The target is an immunity protein from Pseudomonas, possibly one domain of a longer chain. Immunity proteins protect bacteria from toxins, typically by binding them. The binder is a nanobody of 117 residues, numbered sequentially along the chain. Every structure and every verdict below was computed by prediction; nothing was measured at the bench.

Target sequence: MEAFECVSRSKSSTAKLEQAVRQENLRDLLSVLAIGLAFPSIDTLFGRYRFEVIARGELWRTYEELFREGVLAEGNAAVAIPGPNWEIPEFMIDKRYEE

Starting nanobody sequence: QVQLQESGGGLVQPGGSLRLSCAASGSISSLDVEGWYRQAPGKQREPVAISQDDDETNYAEPVKGRFTISRDNAQNKVYLQMNSLKPEDTAVYYCWLLDRNALYFSWGQGTQVTVSS

Structure prediction before any mutation:
Amino acid sequence: MEAFECVSRSKSSTAKLEQAVRQENLRDLLSVLAIGLAFPSIDTLFGRYRFEVIARGELWRTYEELFREGVLAEGNAAVAIPGPNWEIPEFMIDKRYEE
Amino acid sequence: QVQLQESGGGLVQPGGSLRLSCAASGSISSLDVEGWYRQAPGKQREPVAISQDDDETNYAEPVKGRFTISRDNAQNKVYLQMNSLKPEDTAVYYCWLLDRNALYFSWGQGTQVTVSS
């Protein structure tokens, strides 16, 4: 399962995603990466690059917290959409991965 | 570097329809997620609709069955067709675009929709 991989995408885009998944704040990552996805796809991505948050139950717990706090909201087919309290996370405000 | 510009808002009577348009400048990835949210005076922002490349669409409960999001990749545009409009749909509507792989997010300045009289 390679939800964020694409054969036609540039190598720098894939490297940026991997870098962000490895190093950014988990809540900030999930608030962005969960949009438009069901949880199994998110779980697969973190399983590739940051397995310890899955092993500790931290990924699921943080995901649930984002819904409880109104950062994410439930769409059809259990897909996350931005909630009323959604904000652009700091690493995107800082344009940390834009060139 | 993608800038978004909304249009198509206005004043409409209850039961009427409007189509909002969101034009994107620059390149849009085929893996982009696009959406609309709205904010009424004195209320929190709330989600309306999202669309993604696998033709998946999702709608907030208050608008299901009445609103339809769509995409024109050739023109780099996203639309929100709003039917059976109600006074509670009165809000500023914002489009937004997220490229999850490039970790890029953009949103527009909004277009006013007023449903009254």

The site on the target was largely greasy. Helices supplied the target's Leu17, Val32, Leu33, Ile35 and Met92, a strand supplied Ile81 and Pro82, and a nearby loop added Trp86 and Ile88. Polar and charged groups lay around this surface, among them the target's Arg9 and Glu98. In the starting model, CDR3 of the nanobody covered most of the greasy area, while CDR2 and part of the framework lay against the strand and the loops beside it. The starting nanobody served as the first reference.

## Design 1: L98I

Leu98 sat in CDR3 of the binder, where its side chain packed against Val32 and Ile35 of the target. The mutation swapped it for isoleucine, an equally greasy residue with a different branching pattern.

The design was a poorer predicted binder, and the reference was kept. The model did not settle on a firm placement, so there were no new contacts to read. Size and polarity hardly changed, and the contacts left the drop unexplained.

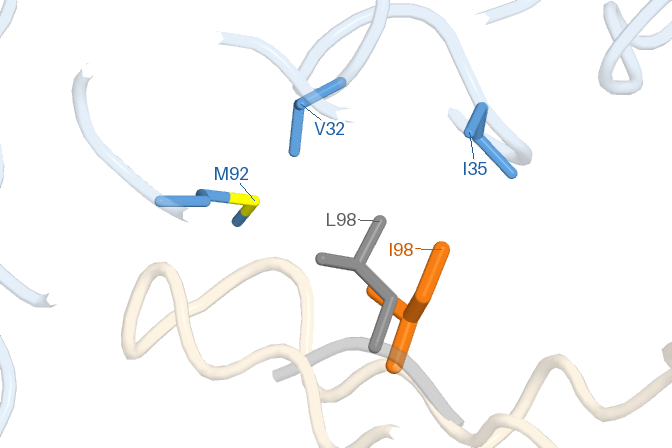
L98I, with the old side chain in gray, the new one in orange and the target's Val32, Ile35 and Met92 in blue. Only one of the repeated predictions is pictured each time, with dashes for its possible hydrogen bonds; a bond that most other predictions lack is treated as absent in the text.

## Design 2: N101D + F105Y

Both mutations fell in CDR3. Asn101 only grazed the target's Ser13, Lys16 and Leu17, whereas Phe105 lay against Trp86, Ile88 and Met92. The first mutation introduced a negative charge, the second a hydroxyl on an aromatic ring.

Predicted binding was weaker, and the reference did not change. Again the model gave no dependable placement for the new side chains. The pair was tested together, so neither mutation could be singled out.

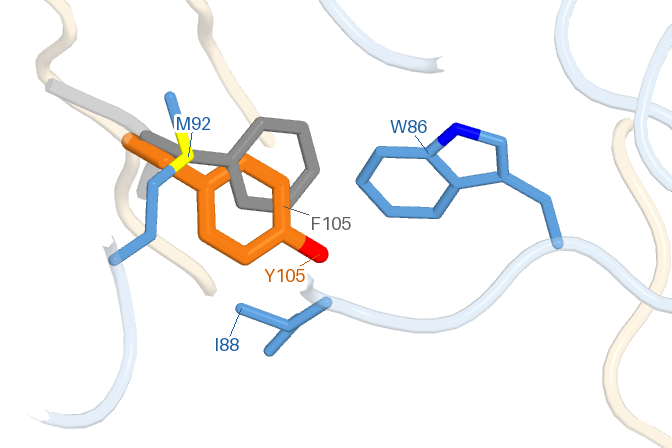
F105Y, shown with the target's Trp86, Ile88 and Met92.

## Design 3: N101Y

Asn101 was mutated again, this time alone and to a large aromatic residue. In the reference it made only light contact with Ser13, Lys16 and Leu17 of the target.

The mutation was predicted to be neutral, and the reference stayed in place. Tyr101 packed on the target's Ala3, Phe4, Arg9 and Leu17, and its side chain hydrogen-bonded to the backbone of Ala3. Elsewhere, the binder's Pro47 lost its packing on Pro82, and Arg100 lost its packing on Leu33 and Leu37. The new contacts may simply have paid for the lost ones.

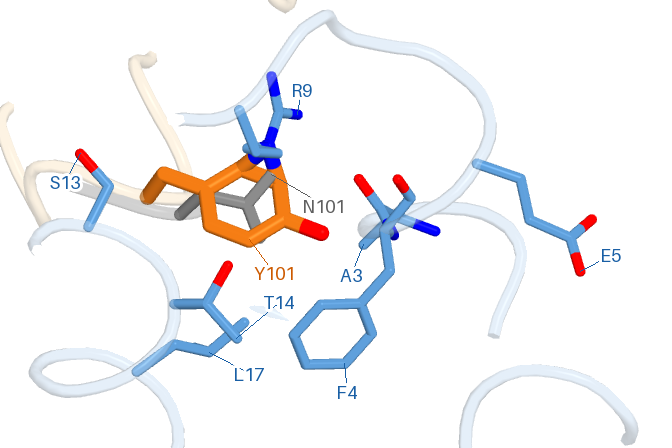
N101Y, shown with the target's Ala3, Phe4, Arg9 and Leu17 among its neighbors.

## Design 4: N58Y + R100Y + N101D

Asn58, in CDR2, packed on Gly75 and Asn76 and hydrogen-bonded to the backbone of Asn76. Arg100, in CDR3, packed on Leu33 and Leu37 and hydrogen-bonded to the backbone of Ile35. Asn101 was still a marginal contact. Two positions became tyrosine and the third aspartate.

This design ranked higher in the predictions and became the new reference. The nanobody shifted on the target. Tyr58 packed on Gly75 and Ile81, and Asp101 on Ser13. Tyr100 packed on Val32, Leu33, Gly36 and Leu37, with side-chain hydrogen bonds to the backbone of Val32, Leu33 and Gly36. The binder's Arg45 also gained a salt bridge with Glu87. Tyrosine can combine greasy packing with hydrogen bonding, which probably suited this surface, but the three mutations were not separated.

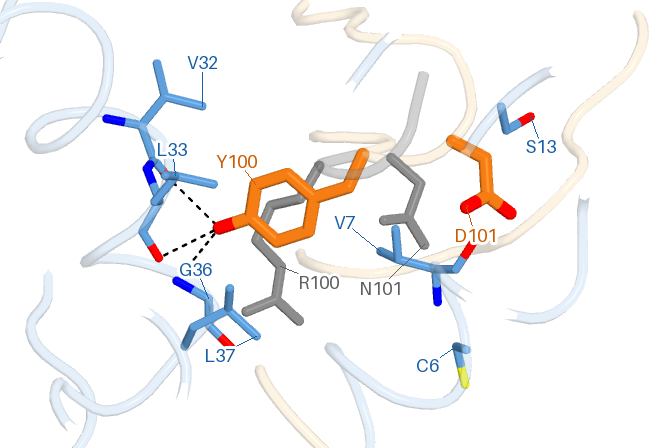
R100Y and N101D, shown with the target's Ser13, Val32, Leu33, Gly36 and Leu37.

## Design 5: S30F + Q52L

Ser30, in CDR1, had no steady contact with the target. Gln52, in CDR2, hydrogen-bonded through its side chain to the backbone of Ile35 and Ala80 and packed on Val79. Both positions received greasy residues.

The pair was predicted to be strongly deleterious, so the reference was retained. Phe30 still found no steady partner, and Leu52 only skimmed Ile35 and Val79. The Arg45 salt bridge with Glu87 disappeared as well. Leucine cannot form side-chain hydrogen bonds, and here it did not make up for them with packing, which may have contributed to the fall.

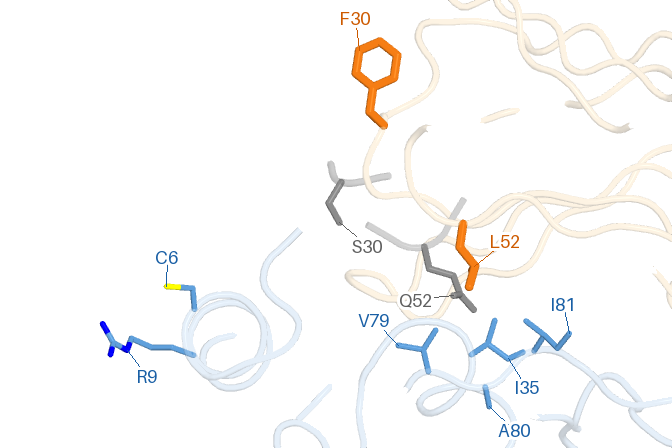
S30F and Q52L, shown with the target's Ile35, Val79, Ala80 and Ile81 among its neighbors.

## Design 6: Y100H

Tyr100 packed on the target's Val32, Leu33, Gly36 and Leu37 and hydrogen-bonded to the backbone of three of them: Val32, Leu33 and Gly36. Histidine kept a ring at this CDR3 position, but a smaller and more polar one.

Predicted binding was far weaker, and the reference held. His100 still packed on Leu33, Gly36 and Leu37, but it lost Val32 and all of those hydrogen bonds. A new salt bridge between the binder's Asp101 and the target's Arg9 did not rescue the design. The smaller, more polar ring was probably a worse match for this greasy patch.

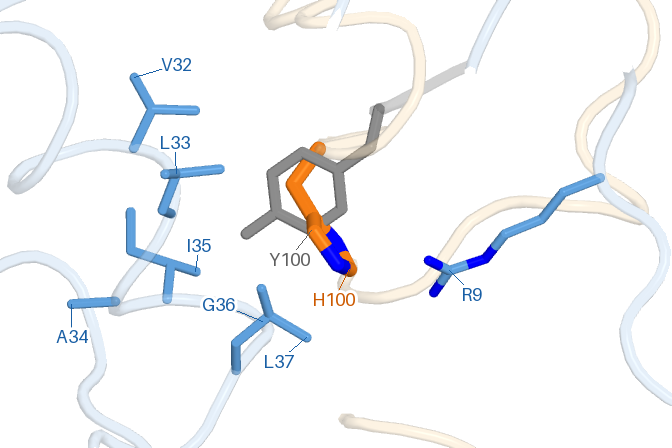
Y100H, shown with the target's Val32, Leu33, Gly36 and Leu37 among its neighbors.

## Design 7: D101T + L103P

Asp101 packed on Ser13 of the target. Leu103, also in CDR3, packed on Lys16, Leu17, Met92 and Tyr97. The mutations removed a charge at the first position and placed a proline at the second.

The design ranked far lower in the predictions and was not carried forward. Neither new side chain had a reliable modelled position. Proline restricts the backbone, so it may have disturbed the loop, although this pair alone could not show which mutation did the harm.

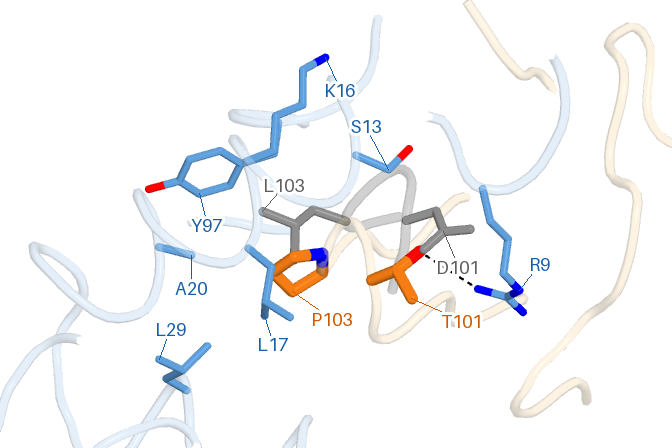
D101T and L103P, shown with the target's Ser13, Lys16, Leu17 and Tyr97 among its neighbors.

## Design 8: D32G + L98I + F105K

Asp32, in CDR1, had no steady contact. Leu98 packed on Val32, Ile35 and Met92 of the target, and Phe105 on Trp86 and Ile88. The set combined a glycine, an isoleucine and a lysine.

It was a much poorer predicted binder, and the reference was unchanged. No trustworthy new contacts emerged. Putting a charged lysine among greasy target residues is a plausible cause, but the three mutations came as a group.

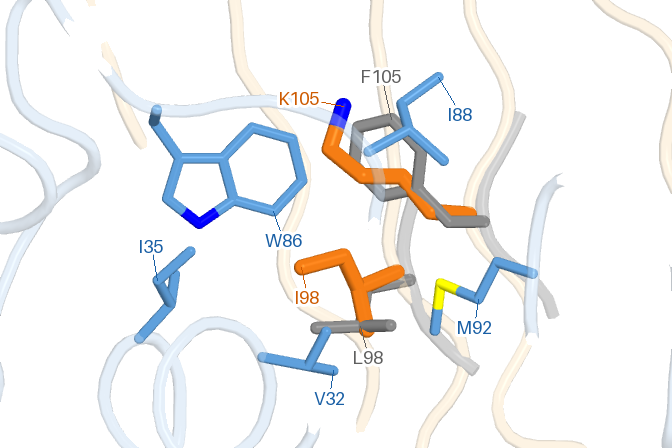
L98I and F105K, shown with the target's Val32, Ile35, Trp86, Ile88 and Met92.

## Design 9: D53F

Asp53 sat in CDR2 without a steady contact on the target. The mutation replaced its charge with a large aromatic ring.

The predictions put this design level with the reference, which was kept. Phe53 merely brushed Gly36. A large greasy side chain probably adds little where it finds almost nothing to pack against.

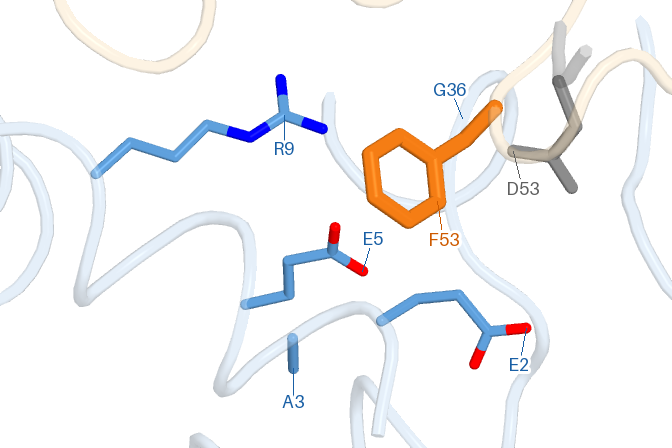
D53F, shown with the target's Gly36 and the nearby Glu2, Ala3, Glu5 and Arg9.

## Design 10: L103M

Leu103 packed on the target's Lys16, Leu17, Met92 and Tyr97. Methionine kept the position greasy but brought a longer, unbranched side chain.

The mutation was predicted to be beneficial, and the design became the reference. Met103 kept Lys16, Leu17 and Tyr97 and added Ala20, while its packing on Met92 was no longer seen. The binder's Trp96 also lost Pro82. The flexible methionine may have fitted this greasy surface better.

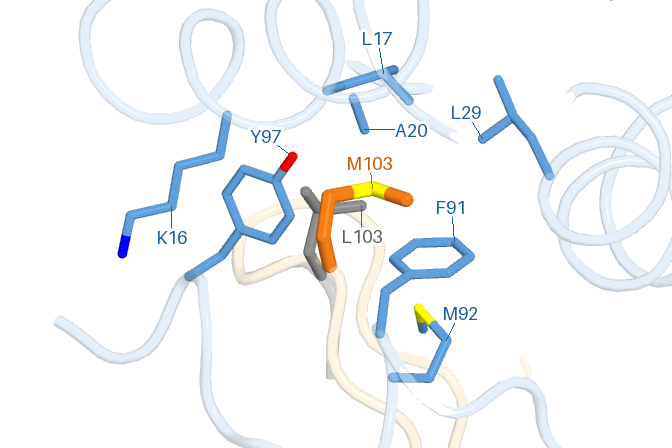
L103M, shown with the target's Lys16, Leu17, Ala20, Met92 and Tyr97 among its neighbors.

## Design 11: A102E

Ala102, in CDR3, lay close to the target's Lys16 and Tyr97 but did little more than touch them. The mutation put a negative charge there.

Predicted binding was stronger, and this design took over as the reference. Glu102 formed a salt bridge with Lys16. The pairing of opposite charges is the likely reason for the gain.

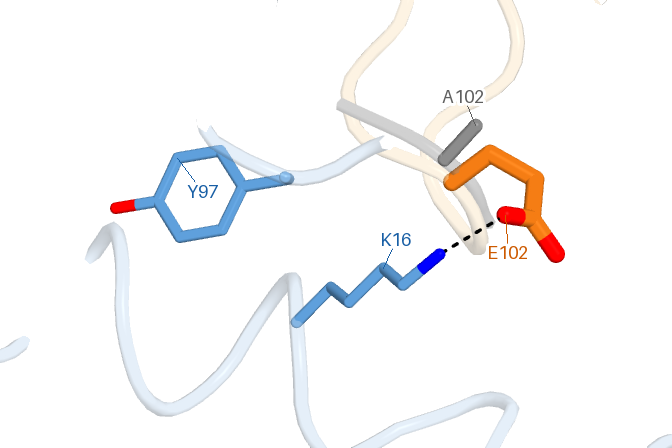
A102E, shown with the target's Lys16 and Tyr97.

## Design 12: Q52Y + L98I + F105Y

Gln52 hydrogen-bonded to the backbone of Ile35 and Ala80 and packed on Val79. Leu98 packed on Val32 and Ile35, and Phe105 on Trp86, Ile88 and Met92. The mutations brought in two tyrosines and one isoleucine.

The trio ranked higher in the predictions and became the new reference. Tyr52 gave up the hydrogen bonds but kept Val79. Ile98 kept both of its partners. Tyr105 kept all three of its own, and its backbone now hydrogen-bonded to the backbone of Met92. The gain may reflect aromatic packing together with that added bond, but no single mutation could be credited.

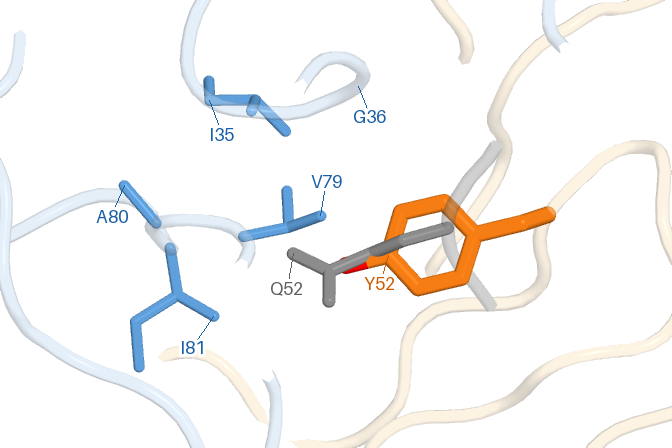
Q52Y, shown with the target's Ile35, Val79, Ala80 and Ile81 among its neighbors.

## Design 13: Y58G + Y105F

Tyr58 packed on Gly75, Asn76 and Ile81 of the target. Tyr105 packed on Trp86, Ile88 and Met92 and shared a backbone hydrogen bond with Met92. One mutation removed a side chain, and the other removed only a hydroxyl.

Predicted binding dropped sharply, and the reference remained. Gly58 scarcely reached Ile81. Phe105 kept Ile88 and Met92 but lost Trp86 and the backbone bond. Glycine has no side chain to pack with, a likely part of the loss, though the two mutations were tested together.

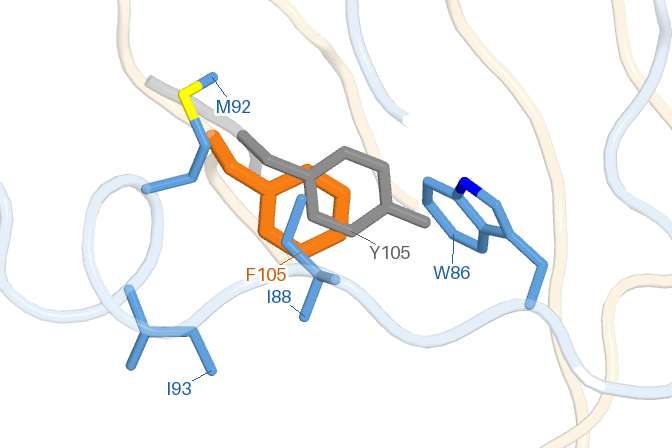
Y105F, shown with the target's Trp86, Ile88, Met92 and Ile93.

## Design 14: Y58V + Y104R

Tyr58 again packed on Gly75, Asn76 and Ile81, while Tyr104, in CDR3, only brushed Met92. The mutations put a small greasy residue at the first position and a positive charge at the second.

The design was predicted to be a far worse binder, and the reference stood. Val58 kept Gly75 and Ile81 but lost Asn76. Arg104 packed on Glu98. Tyr105 lost its backbone bond to Met92, and Met103 its packing on the same residue. Valine offers less surface than tyrosine, which may have mattered, but the pair was not resolved.

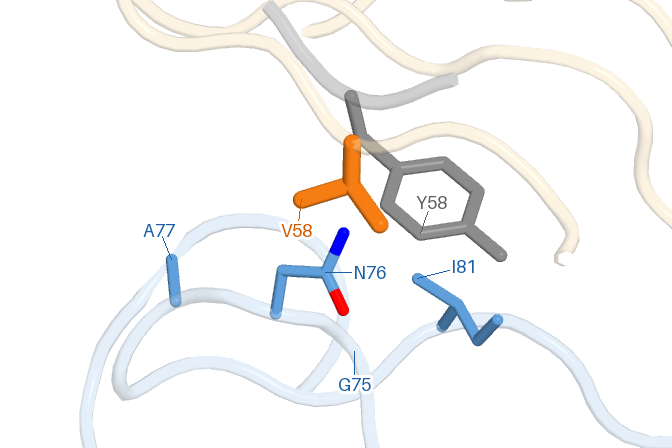
Y58V, shown with the target's Gly75, Asn76, Ala77 and Ile81.

## Design 15: D32N + E34R

Asp32 and Glu34 both sat in CDR1, and neither had a steady contact with the target. The first lost its negative charge, and the second had its charge reversed.

The pair was predicted to be beneficial and became the reference. Neither Asn32 nor Arg34 gained a steady contact, so the interface did not explain the improvement.

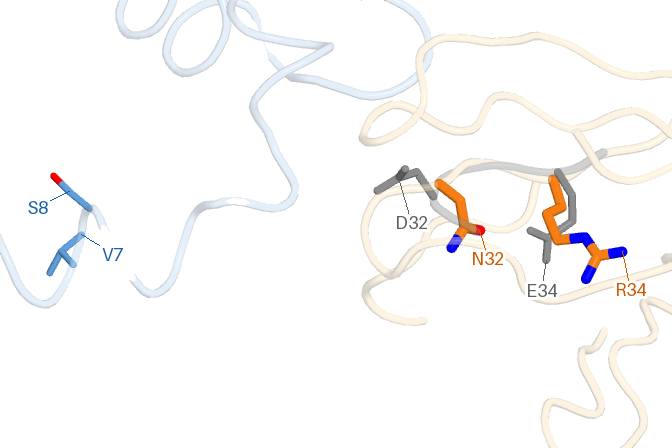
D32N and E34R, shown with the target's Val7 and Ser8.

## Design 16: E102R + Y104D + Y105H

Glu102 packed on Lys16 and held a salt bridge with it. Tyr104 touched Met92 lightly. Tyr105 packed on Trp86, Ile88, Met92 and Ile93 and kept its backbone bond to Met92. All three CDR3 positions changed character.

The design ranked far lower in the predictions, leaving the reference untouched. Arg102 only grazed Lys16 and Tyr97, and His105 kept just Ile88 and Met92, without the backbone bond. Placing arginine near lysine sets like charges against each other, a probable contributor among three joint mutations.

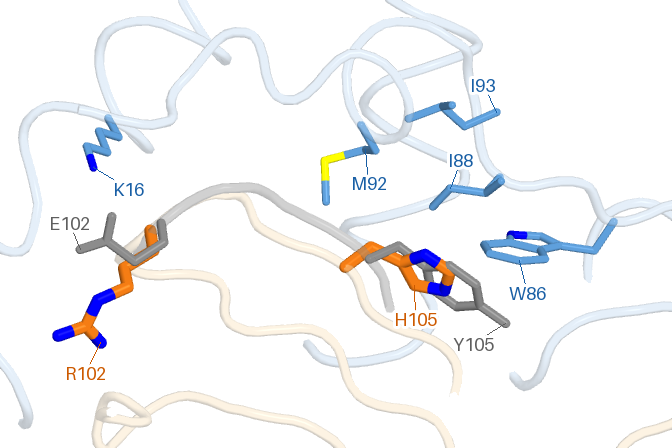
E102R and Y105H, shown with the target's Lys16, Trp86, Ile88, Met92 and Ile93.

## Design 17: D101T

Asp101 packed on Ser13 of the target. Threonine, tested here alone, removed the charge and kept a small side chain.

The mutation was predicted to be neutral, and the reference was kept. Thr101 packed on Ser13 just as Asp101 had, so the charge probably contributed little at this spot.

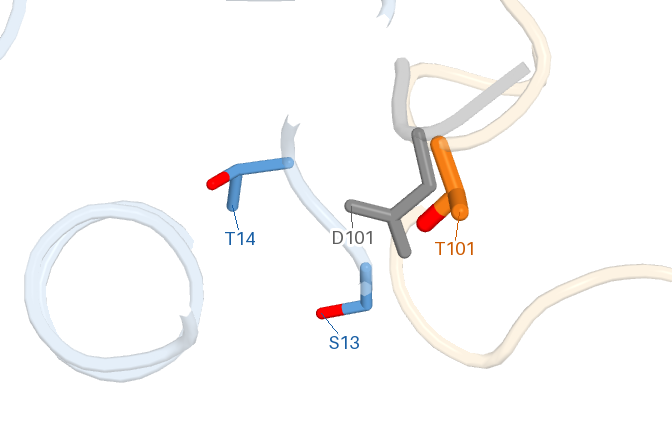
D101T, shown with the target's Ser13 and Thr14.

## Design 18: Y105K

Tyr105 packed on Trp86, Ile88, Met92 and Ile93 and made its backbone bond to Met92. Lysine, tested alone, replaced the ring with a flexible, charged chain.

Predicted binding was far weaker, and the reference was not replaced. Lys105 still packed on Trp86 and Ile88 but lost Met92, Ile93 and the backbone bond. The binder's Met103 also lost Met92, and its Trp107 lost Ile93. A charged side chain was probably a poor match for such a greasy surface.

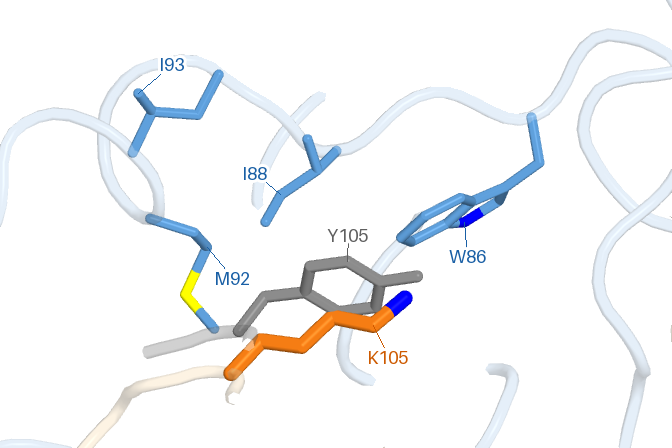
Y105K, shown with the target's Trp86, Ile88, Met92 and Ile93.

## The best design

Design 15 remained the best of the series and was predicted to bind far more strongly than the starting nanobody.

Final nanobody sequence: QVQLQESGGGLVQPGGSLRLSCAASGSISSLNVRGWYRQAPGKQREPVAISYDDDETYYAEPVKGRFTISRDNAQNKVYLQMNSLKPEDTAVYYCWLIDYDEMYYSWGQGTQVTVSS

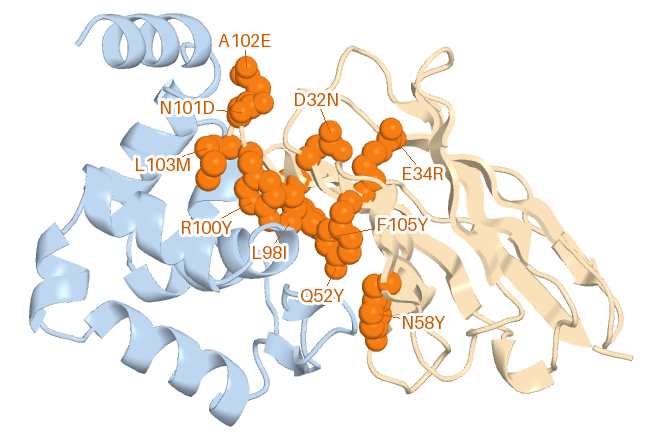
The whole final complex, with the target in pale blue, the binder in pale orange and the side chains that differ from the start as orange spheres.

## What this target wants from a binder

The predictions favored a CDR3 that covers the greasy surface with well-matched side chains. Position 100 wanted tyrosine, facing Val32, Leu33 and Gly36; histidine alone was strongly unfavorable. Position 105 wanted an aromatic residue against Trp86, Ile88 and Met92, and lysine alone was costly there. Phenylalanine served in earlier references, so the case for tyrosine over it rests on joint mutations. Position 103 favored methionine over leucine, and proline is best avoided, though it was tested only in a pair.

Position 102 favored glutamate, which can pair with the target's Lys16; arginine appeared only in a failing group. Position 98 needs a greasy residue, but the choice between leucine and isoleucine seemed to depend on its surroundings. Position 101 was tolerant.

In CDR2, tyrosine at 58 and 52 belonged to improved designs. Glycine or valine at 58, and leucine at 52, belonged to much poorer ones, always alongside other mutations. A large greasy residue at 53 brought no gain. The benefit from positions 32 and 34 is best treated as a prediction still without a contact-based explanation.